Engineer: The target is an archaeal DsrE family protein: MKTLTIILKSGAMMNMDGNFAVKLAESALKKGHKVNMFFYGEGITAIIDKQAPKRFPNLGTTIKELMDKGMVVAACSTCANARGIYEENVIEGCKIGSLTNDLSKYIADSDRVITLTR

The starting nanobody is: QVQLVESGGGLVQPGGSLRLSCAASGFTFSEKAMNWVRQPPGKGLEWVSDINAYGGGPTYADSVEGRFTIIRDNDKKMVYLQMTSLKTEDTAVYYCARGAPRYYYSSGEYRFGYEGQGTQVTVSS

Structure prediction before any mutation:
């Protein structure tokens, strides 16, 4: 068993980083690994409640399903609040946290850290 | 409709072993991570261990790491907690819980959704 942390910095609908992140996360869970995902910068848009893409997979729904399967998630509070995103408009159960308390712990506990960004 | 039935508890001496079982029904078991949580006498719930939906990625509370092992069997819809080197501090009602814990801002804590009656583990001389 290994621990993987994925840092998603790309916005939903910006590029394919979010789609890759969730496929990587599910594959790692299936292989018996622990998976953390941290949402930073524009990546915070992936955890907004009530996403409704017409022609693309719903990242919000997929992230919620992965949380149910054991993925641990947190998001940068500074990034979220700057975009008008708070507890009441993110996926239920998702922590709006911090670099110091959440991301640093994820990195310290991980065997591999992958950052997905432009 | 969701049911989680814990069993396997009992009275055991310090240093002893027990295996707890949790039988699950009423939901798609293979799509949910599973947890063990416990309630010591006169205390609130504390998280013990989790395992992902695929049977991997187990994690443990510091107080039980190295002594407890979580295992799941998706074909039988069962989750187990193998406990060894039991201590008096392990005395509690043990519950299994489905899904990952969710963070709640009102309480500032993660919460676990247990539905069963639990099984009593008593570690005493």
């Amino acid at each position: 068993m290994k621990t993987l942390t994925i840092i998603l910095k790309s916005g939903a609908m910006m590029n394919m980083d979010g789609n890759f992140a969730v496929k990587l996360a599910e594959s790692a869970l299936k292989k018996g690994h622990k998976v953390n995902m941290f949402f930073y910068g524009e990546g915070i848009t992936a955890i907004i409640d009530k996403q409704a893409p017409k022609r693309f997979p719903n990242l919000g729904t997929t992230i919620k399903e992965l949380m149910d399967k054991g993925m641990v998630v947190a998001a940068c509070s500074t990034c979220a609040n700057a975009r008008g995103i708070y507890e009441e408009n993110v996926i239920e159960g998702c922590k709006i946290g911090s670099l110091t308390n959440d991301l640093s712990k994820y990195i310290a506990d991980s065997d591999r850290v992958i950052t997905l960004t432009r | 409709q969701v049911q989680l039935v814990e069993s396997g508890g009992g009275l055991v001496q310090p240093g002893g072993s027990l295996r707890l079982s949790c039988a699950a029904s009423g939901f798609t078991f293979s799509e949910k991570a599973m947890n063990w949580v416990r309630q010591p006498p006169g205390k609130g719930l504390e998280w013990v261990s989790d395992i992902n939906a695929y049977g991997g990625g187990p994690t443990y509370a510091d107080s039980v790491e190295g002594r407890f092992t979580i295992i799941r069997d998706n074909d039988k819809k069962m989750v187990y907690l193998q406990m060894t080197s039991l201590k008096t501090e392990d005395t509690a009602v043990y519950y299994c819980a489905r899904g990952a814990p969710r963070y709640y801002y009102s309480s500032g804590e993660y919460r676990f959704g247990y539905e069963g009656q639990g099984t009593q583990v008593t570690v005493s001389s």

Analyst: Every structure and effect described here comes from a computed prediction of the interface, not from measurement.

Engineer: Numbering sequentially along each chain, the first trial changes binder Gly57 to Thr, Thr59 to Tyr and Gly99 to His. What is the predicted effect on binding?

Analyst: Decline, and a large one. Originally, Gly57 forms a backbone hydrogen bond with target Gly32, Thr59 rests against target Lys34, and Gly99 grazes target Asp68. The variant cannot be placed reliably, so no single mutation can be blamed. The starting design remains the template, the best so far.

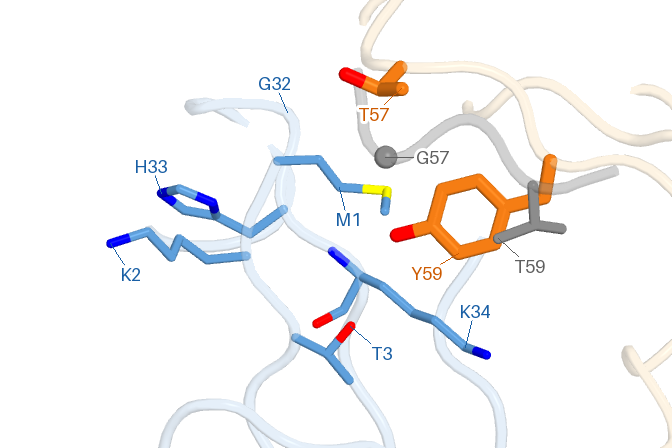
Binder Thr59 to Tyr and Gly57 to Thr near target Gly32, His33 and Lys34, with old side chains gray, new ones orange and target residues blue. Each close-up shows one of several predicted models, with close polar atoms joined by dashes; a bond that most other predictions lack is treated as absent in the text.

Engineer: Is it correct that binder Asn52 to Asp, Gly56 to Tyr and Tyr105 to Thr together outperform the template?

Analyst: No, they are predicted to underperform badly, with no dependable pose. In the template, Asn52 hydrogen-bonds to the target backbone at Leu29 and His33, Tyr105 does so at Cys94 and Ile96, and Gly56 skims target Gly32. Aspartate lacks asparagine's hydrogen-bond donor, which may matter, but the other mutations could also be responsible.

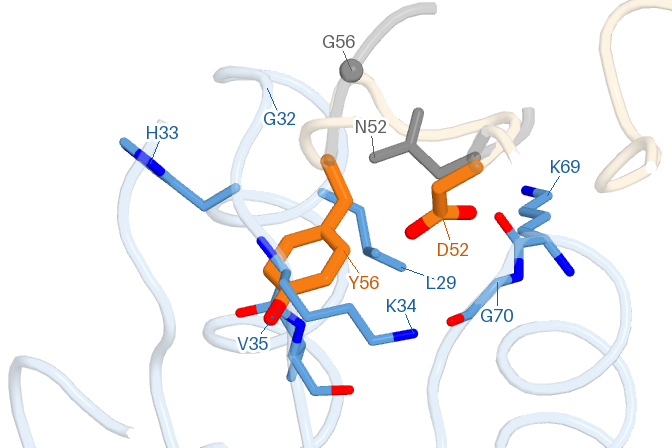
Binder Asn52 to Asp and Gly56 to Tyr, overlaid on the earlier pose near target Leu29, Gly32 and His33.

Engineer: Does binder Thr59 to Arg reduce affinity?

Analyst: No, predicted affinity increases. Threonine touches only target Lys34, while arginine also reaches target Val72. Its long aliphatic stem probably covers more of these strand residues, despite sharing the lysine's positive charge. This becomes the template.

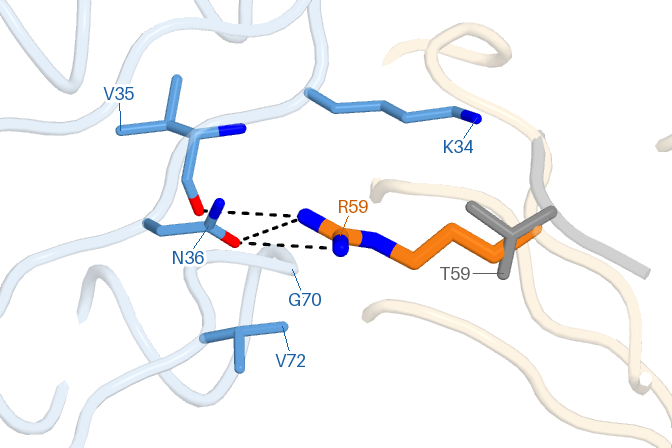
Binder Thr59 to Arg beside target Lys34, Asn36 and Val72.

Engineer: Are binder Gly99 to Arg, Arg102 to Asn and Tyr103 to Val likely to strengthen binding?

Analyst: No, they are expected to weaken it. Arg99 gains a salt bridge to target Asp68, but position 102 loses its salt bridge and packing with target Glu92. Position 103 only brushes target Gly93 either way. The new ion pair apparently fails to offset the combined costs, so the template stays.

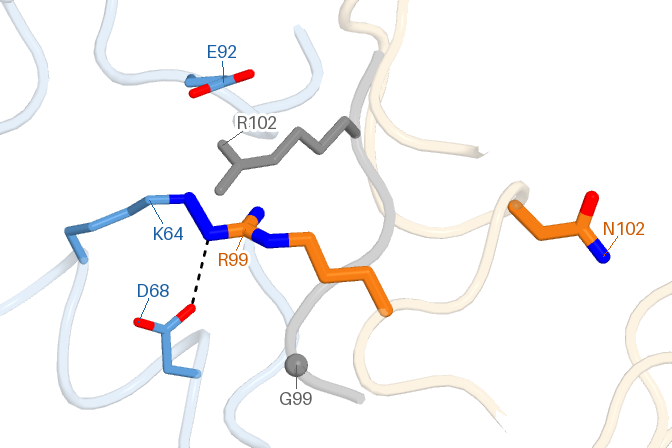
Binder Arg102 to Asn and Gly99 to Arg near target Lys64, Asp68 and Glu92, with the old binder overlaid on the new pose.

Engineer: Tell me whether binder Ala33 to Met with Ala100 to Tyr leaves binding better or worse.

Analyst: Better, as modelled. Met33 keeps the backbone hydrogen bond to target Asp68 and extends its packing from Lys69 to neighbouring Asp68 and Gly70. Ala100 hardly reaches the target, whereas Tyr100 lies against target Met67, Val72 and Gly93 and hydrogen-bonds to Asp68 and the Val73 backbone. Both larger side chains plausibly fill unused space, though their contributions cannot be separated. Both join the template.

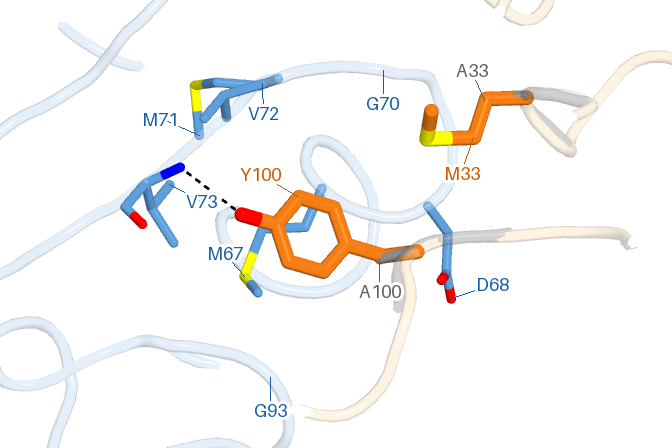
Binder Ala100 to Tyr and Ala33 to Met against target Met67, Asp68, Gly70, Val72 and Gly93.

Engineer: Give me a verdict on the predicted effect of binder Tyr54 to Lys, Arg102 to Val and Tyr103 to Phe.

Analyst: Decline, a steep one, with no trustworthy pose. The template's Tyr54 hydrogen-bonds to target Glu26 and Lys69 and nestles against Leu29, Lys30 and Lys69. A lysine there may be repelled by those two lysines. Valine also cannot reproduce Arg102's salt bridge to target Glu92, while phenylalanine removes the hydroxyl from Tyr103, which sits against target Lys95. None is kept.

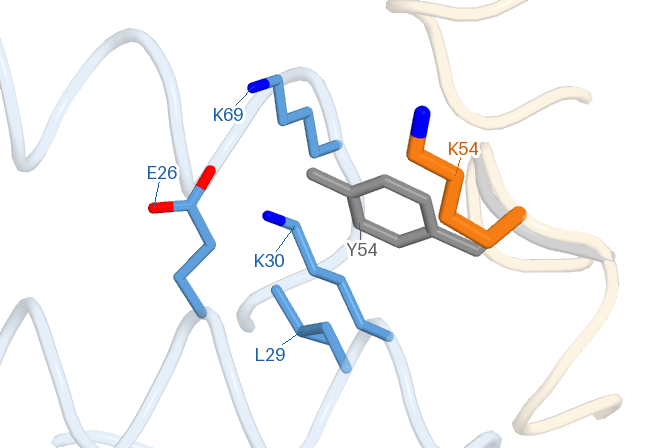
Binder Tyr54 to Lys, overlaid on the earlier pose among target Glu26, Leu29, Lys30 and Lys69.

Engineer: Is it fair to say that binder Asn52 to Val outperforms the template?

Analyst: No, it is predicted to fall far short, and it is dropped. Asn52 hydrogen-bonds to the backbone of target Leu29, which valine's branched, nonpolar side chain cannot do. The variant has no convincing pose, suggesting that this small polar contact helps anchor the binder.

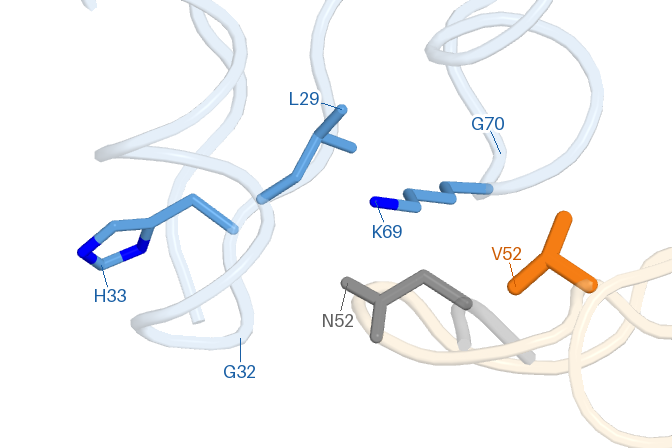
Binder Asn52 to Val near target Leu29, Gly32 and His33.

Engineer: Do binder Tyr54 to Trp and Gly57 to Ile reduce affinity?

Analyst: Yes, predicted affinity drops sharply, and the binder's placement becomes uncertain. Tryptophan is bulkier and lacks tyrosine's hydroxyl for bonding to target Glu26 and Lys69. Isoleucine may crowd the backbone contact between Gly57 and target Gly32. Either could explain the loss, and the template stands.

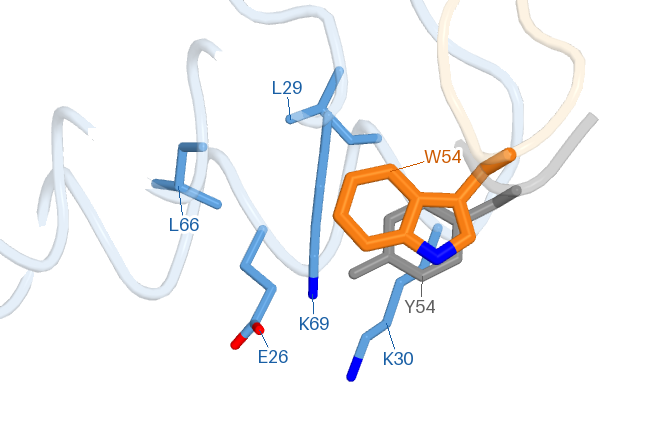
Binder Tyr54 to Trp among target Glu26, Leu29, Lys30 and Lys69.

Engineer: Is binder Gly99 to Asn likely to strengthen binding?

Analyst: No, the prediction is weaker binding. Glycine lightly touches target Asp68, and asparagine finds no lasting partner. Binder Lys32 also loses packing against that aspartate, while binder Tyr100 loses its backbone hydrogen bond to it and its contact with target Val72. Glycine may permit a loop shape that seats Tyr100, and it stays.

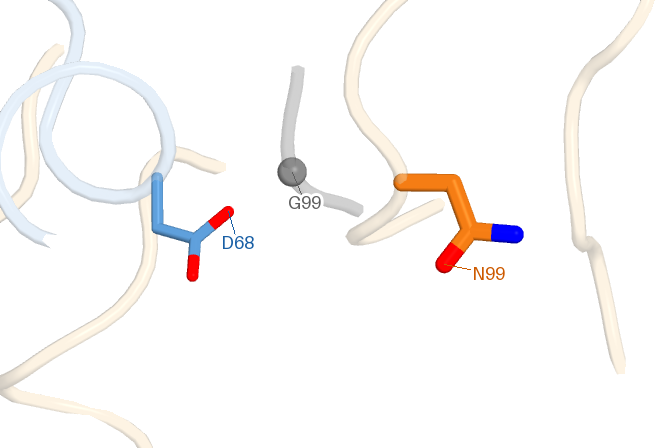
Binder Gly99 to Asn near target Asp68.

Engineer: Does binder Pro58 to Ala leave binding better or worse?

Analyst: Neither; predicted binding looks about equal. Proline leans on target Met1, whereas alanine only grazes Met1 and Lys34. In possible compensation, binder Arg59 gains hydrogen bonds to target Asn36 and the Val35 backbone, and binder Tyr103 gains contact with target Gly93. The template keeps proline.

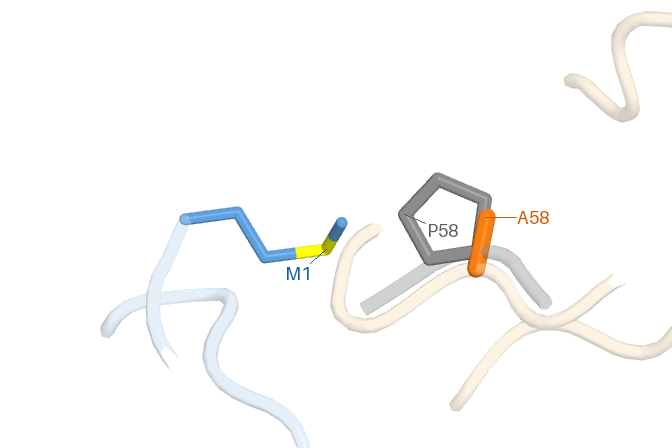
Binder Pro58 to Ala beside target Met1.

Engineer: What is the computed binding consequence of binder Pro101 to Arg?

Analyst: None. Either residue scarcely reaches target Gly93. Binder Tyr100 trades its contacts with target Val72 and Val73 and its hydrogen bond to Asp68 for packing against Asp68 and a bond to the Glu92 backbone. Binder Arg102 comes near the like-charged target Lys64. These shifts seem to cancel, and the template is unchanged.

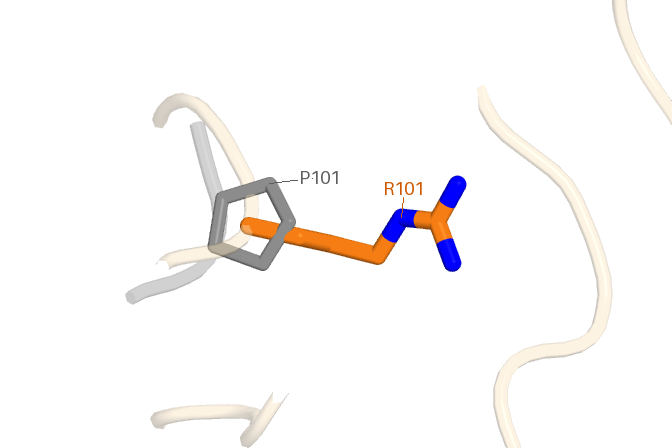
Binder Pro101 to Arg, with no target residue close enough to draw.

Engineer: Is it correct that binder Met33 to Ser, Tyr100 to Pro and Tyr105 to Ser outperform the template?

Analyst: No, they are predicted to underperform. Ser33 adds a hydrogen bond to the backbone of target Asp68 but packs only against Lys69. Pro100 touches target Met67 and Asp68, without tyrosine's hydrogen bonds or its reach to Val72 and Gly93. Ser105 exchanges tyrosine's contacts with target Glu87, Cys94 and Ile96 for a backbone hydrogen bond to Glu87. Reduced packing overall is a plausible cause, and the variant is set aside.

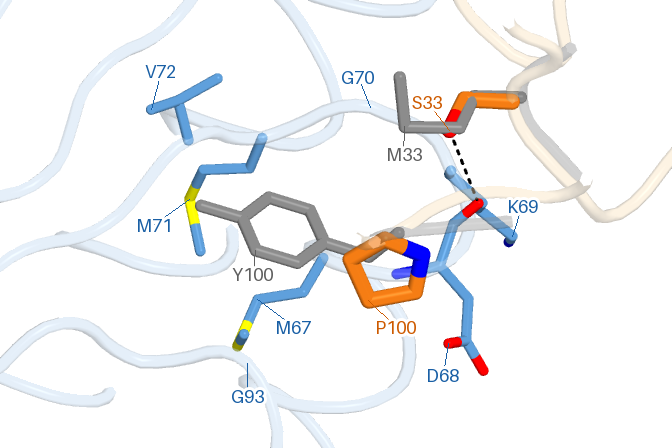
Binder Tyr100 to Pro and Met33 to Ser near target Met67, Asp68, Lys69, Val72 and Gly93.

Engineer: Does reverting binder Met33 to Ala and Arg59 to Thr reduce affinity?

Analyst: Yes, modelled affinity falls greatly. Position 33 loses packing against target Asp68 and Gly70, and position 59 no longer reaches target Val72. Binder Pro58 also loses its packing with target Met1, and binder Tyr100 its hydrogen bonds. This suggests that Tyr100 needs support from one or both longer side chains, which the template retains.

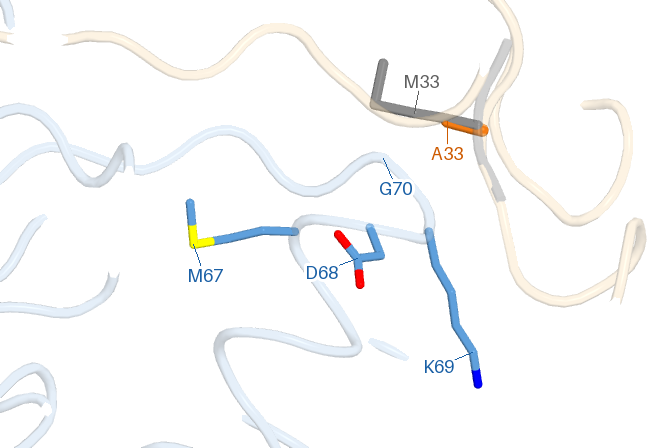
Binder Met33 to Ala beside target Asp68, Lys69 and Gly70.

Engineer: Are binder Gly57 to Phe and Pro58 to Ser likely to strengthen binding?

Analyst: No, they are expected to weaken it severely. Phe57 lies against target Met1, His33 and Lys34 but gives up the backbone hydrogen bond to Gly32. Ser58 makes no consistent contact, and binder Met33 loses packing against target Lys69. Since alanine is tolerated at 58, replacing glycine is the likelier cause, though this trial does not isolate it. Neither mutation is kept.

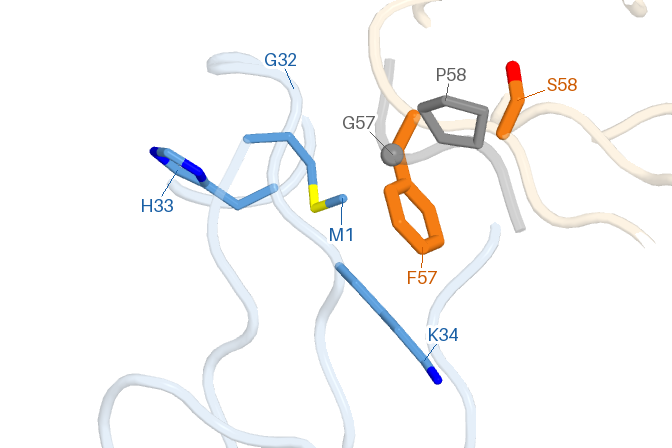
Binder Gly57 to Phe and Pro58 to Ser near target Met1, Gly32, His33 and Lys34.

Engineer: Tell me whether binder Pro101 to Arg, Tyr105 to Ser and Gly113 to Asn leave binding better or worse.

Analyst: Better, by prediction, and all three are kept. Ser105 gives up tyrosine's packing and its bonds to target Cys94 and Ile96, but hydrogen-bonds to target Glu87 through both backbone and side chain. Arg101 still only brushes target Gly93, and Asn113 has no stable target contact. Binder Tyr100 shifts from target Val72 and Val73 toward Asp68 and Glu92, while binder Arg102 loses its salt bridge to target Glu92 and settles against Gly93.

The serine's side-chain bond, absent in the earlier Ser105 trial, may help, and Arg101 alone looks neutral. Still, the contacts do not establish which mutation brings the gain.

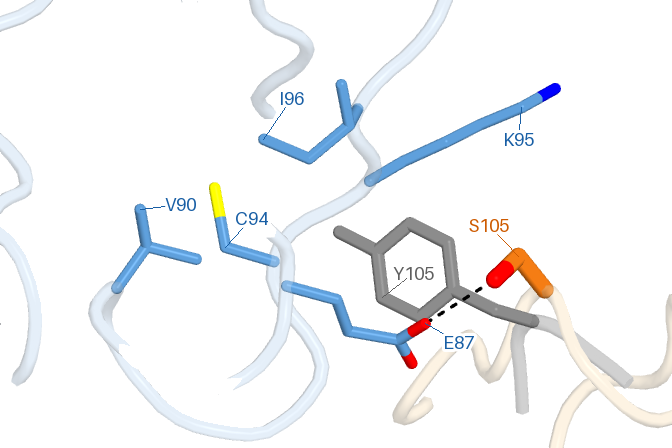
Binder Tyr105 to Ser near target Glu87, Cys94 and Ile96.

Engineer: Which design is best overall?

Analyst: This last one, which is predicted to bind far better than the start. It carries Ala33 to Met, Thr59 to Arg, Ala100 to Tyr, Pro101 to Arg, Tyr105 to Ser and Gly113 to Asn: QVQLVESGGGLVQPGGSLRLSCAASGFTFSEKMMNWVRQPPGKGLEWVSDINAYGGGPRYADSVEGRFTIIRDNDKKMVYLQMTSLKTEDTAVYYCARGYRRYYSSSGEYRFNYEGQGTQVTVSS

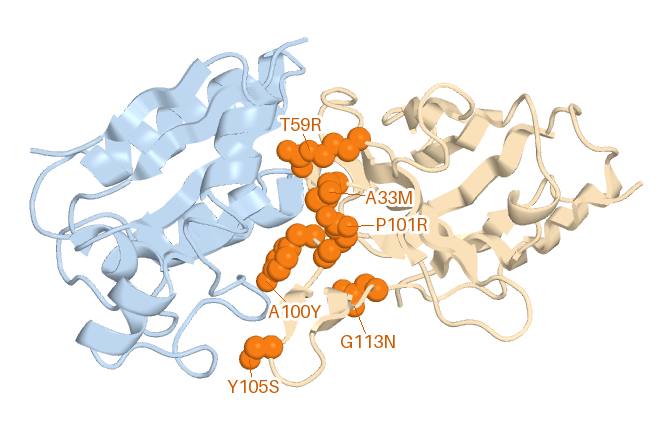
The final complex, with the target pale blue, the binder pale orange and side chains that differ from the start as orange spheres.

Engineer: What does this target want from a binder?

Analyst: The predictions favor close backbone pairing, with binder positions 33, 53, 57 and 103 meeting target Asp68, Lys69, Gly32 and Gly93, respectively. Around these, the best design keeps an amide at 52 for the backbone of target Leu29, tyrosine at 54 between target Glu26 and Lys69, and lysine at 32 paired with target Asp68.

They also favor larger side chains where there seems to be room: arginine at 59 across target Lys34 and Val72, and methionine at 33 together with tyrosine at 100 around target Met67 to Gly70. Near target Glu87, a small hydrogen-bonding residue can serve at 105, at least alongside Arg101 and Asn113.

They disfavor valine at binder position 52, shortening 33 and 59 together, and replacing Gly99. Every variant replacing binder Tyr54 or Gly57 also fares much worse, though always with other mutations present, so both are best left alone.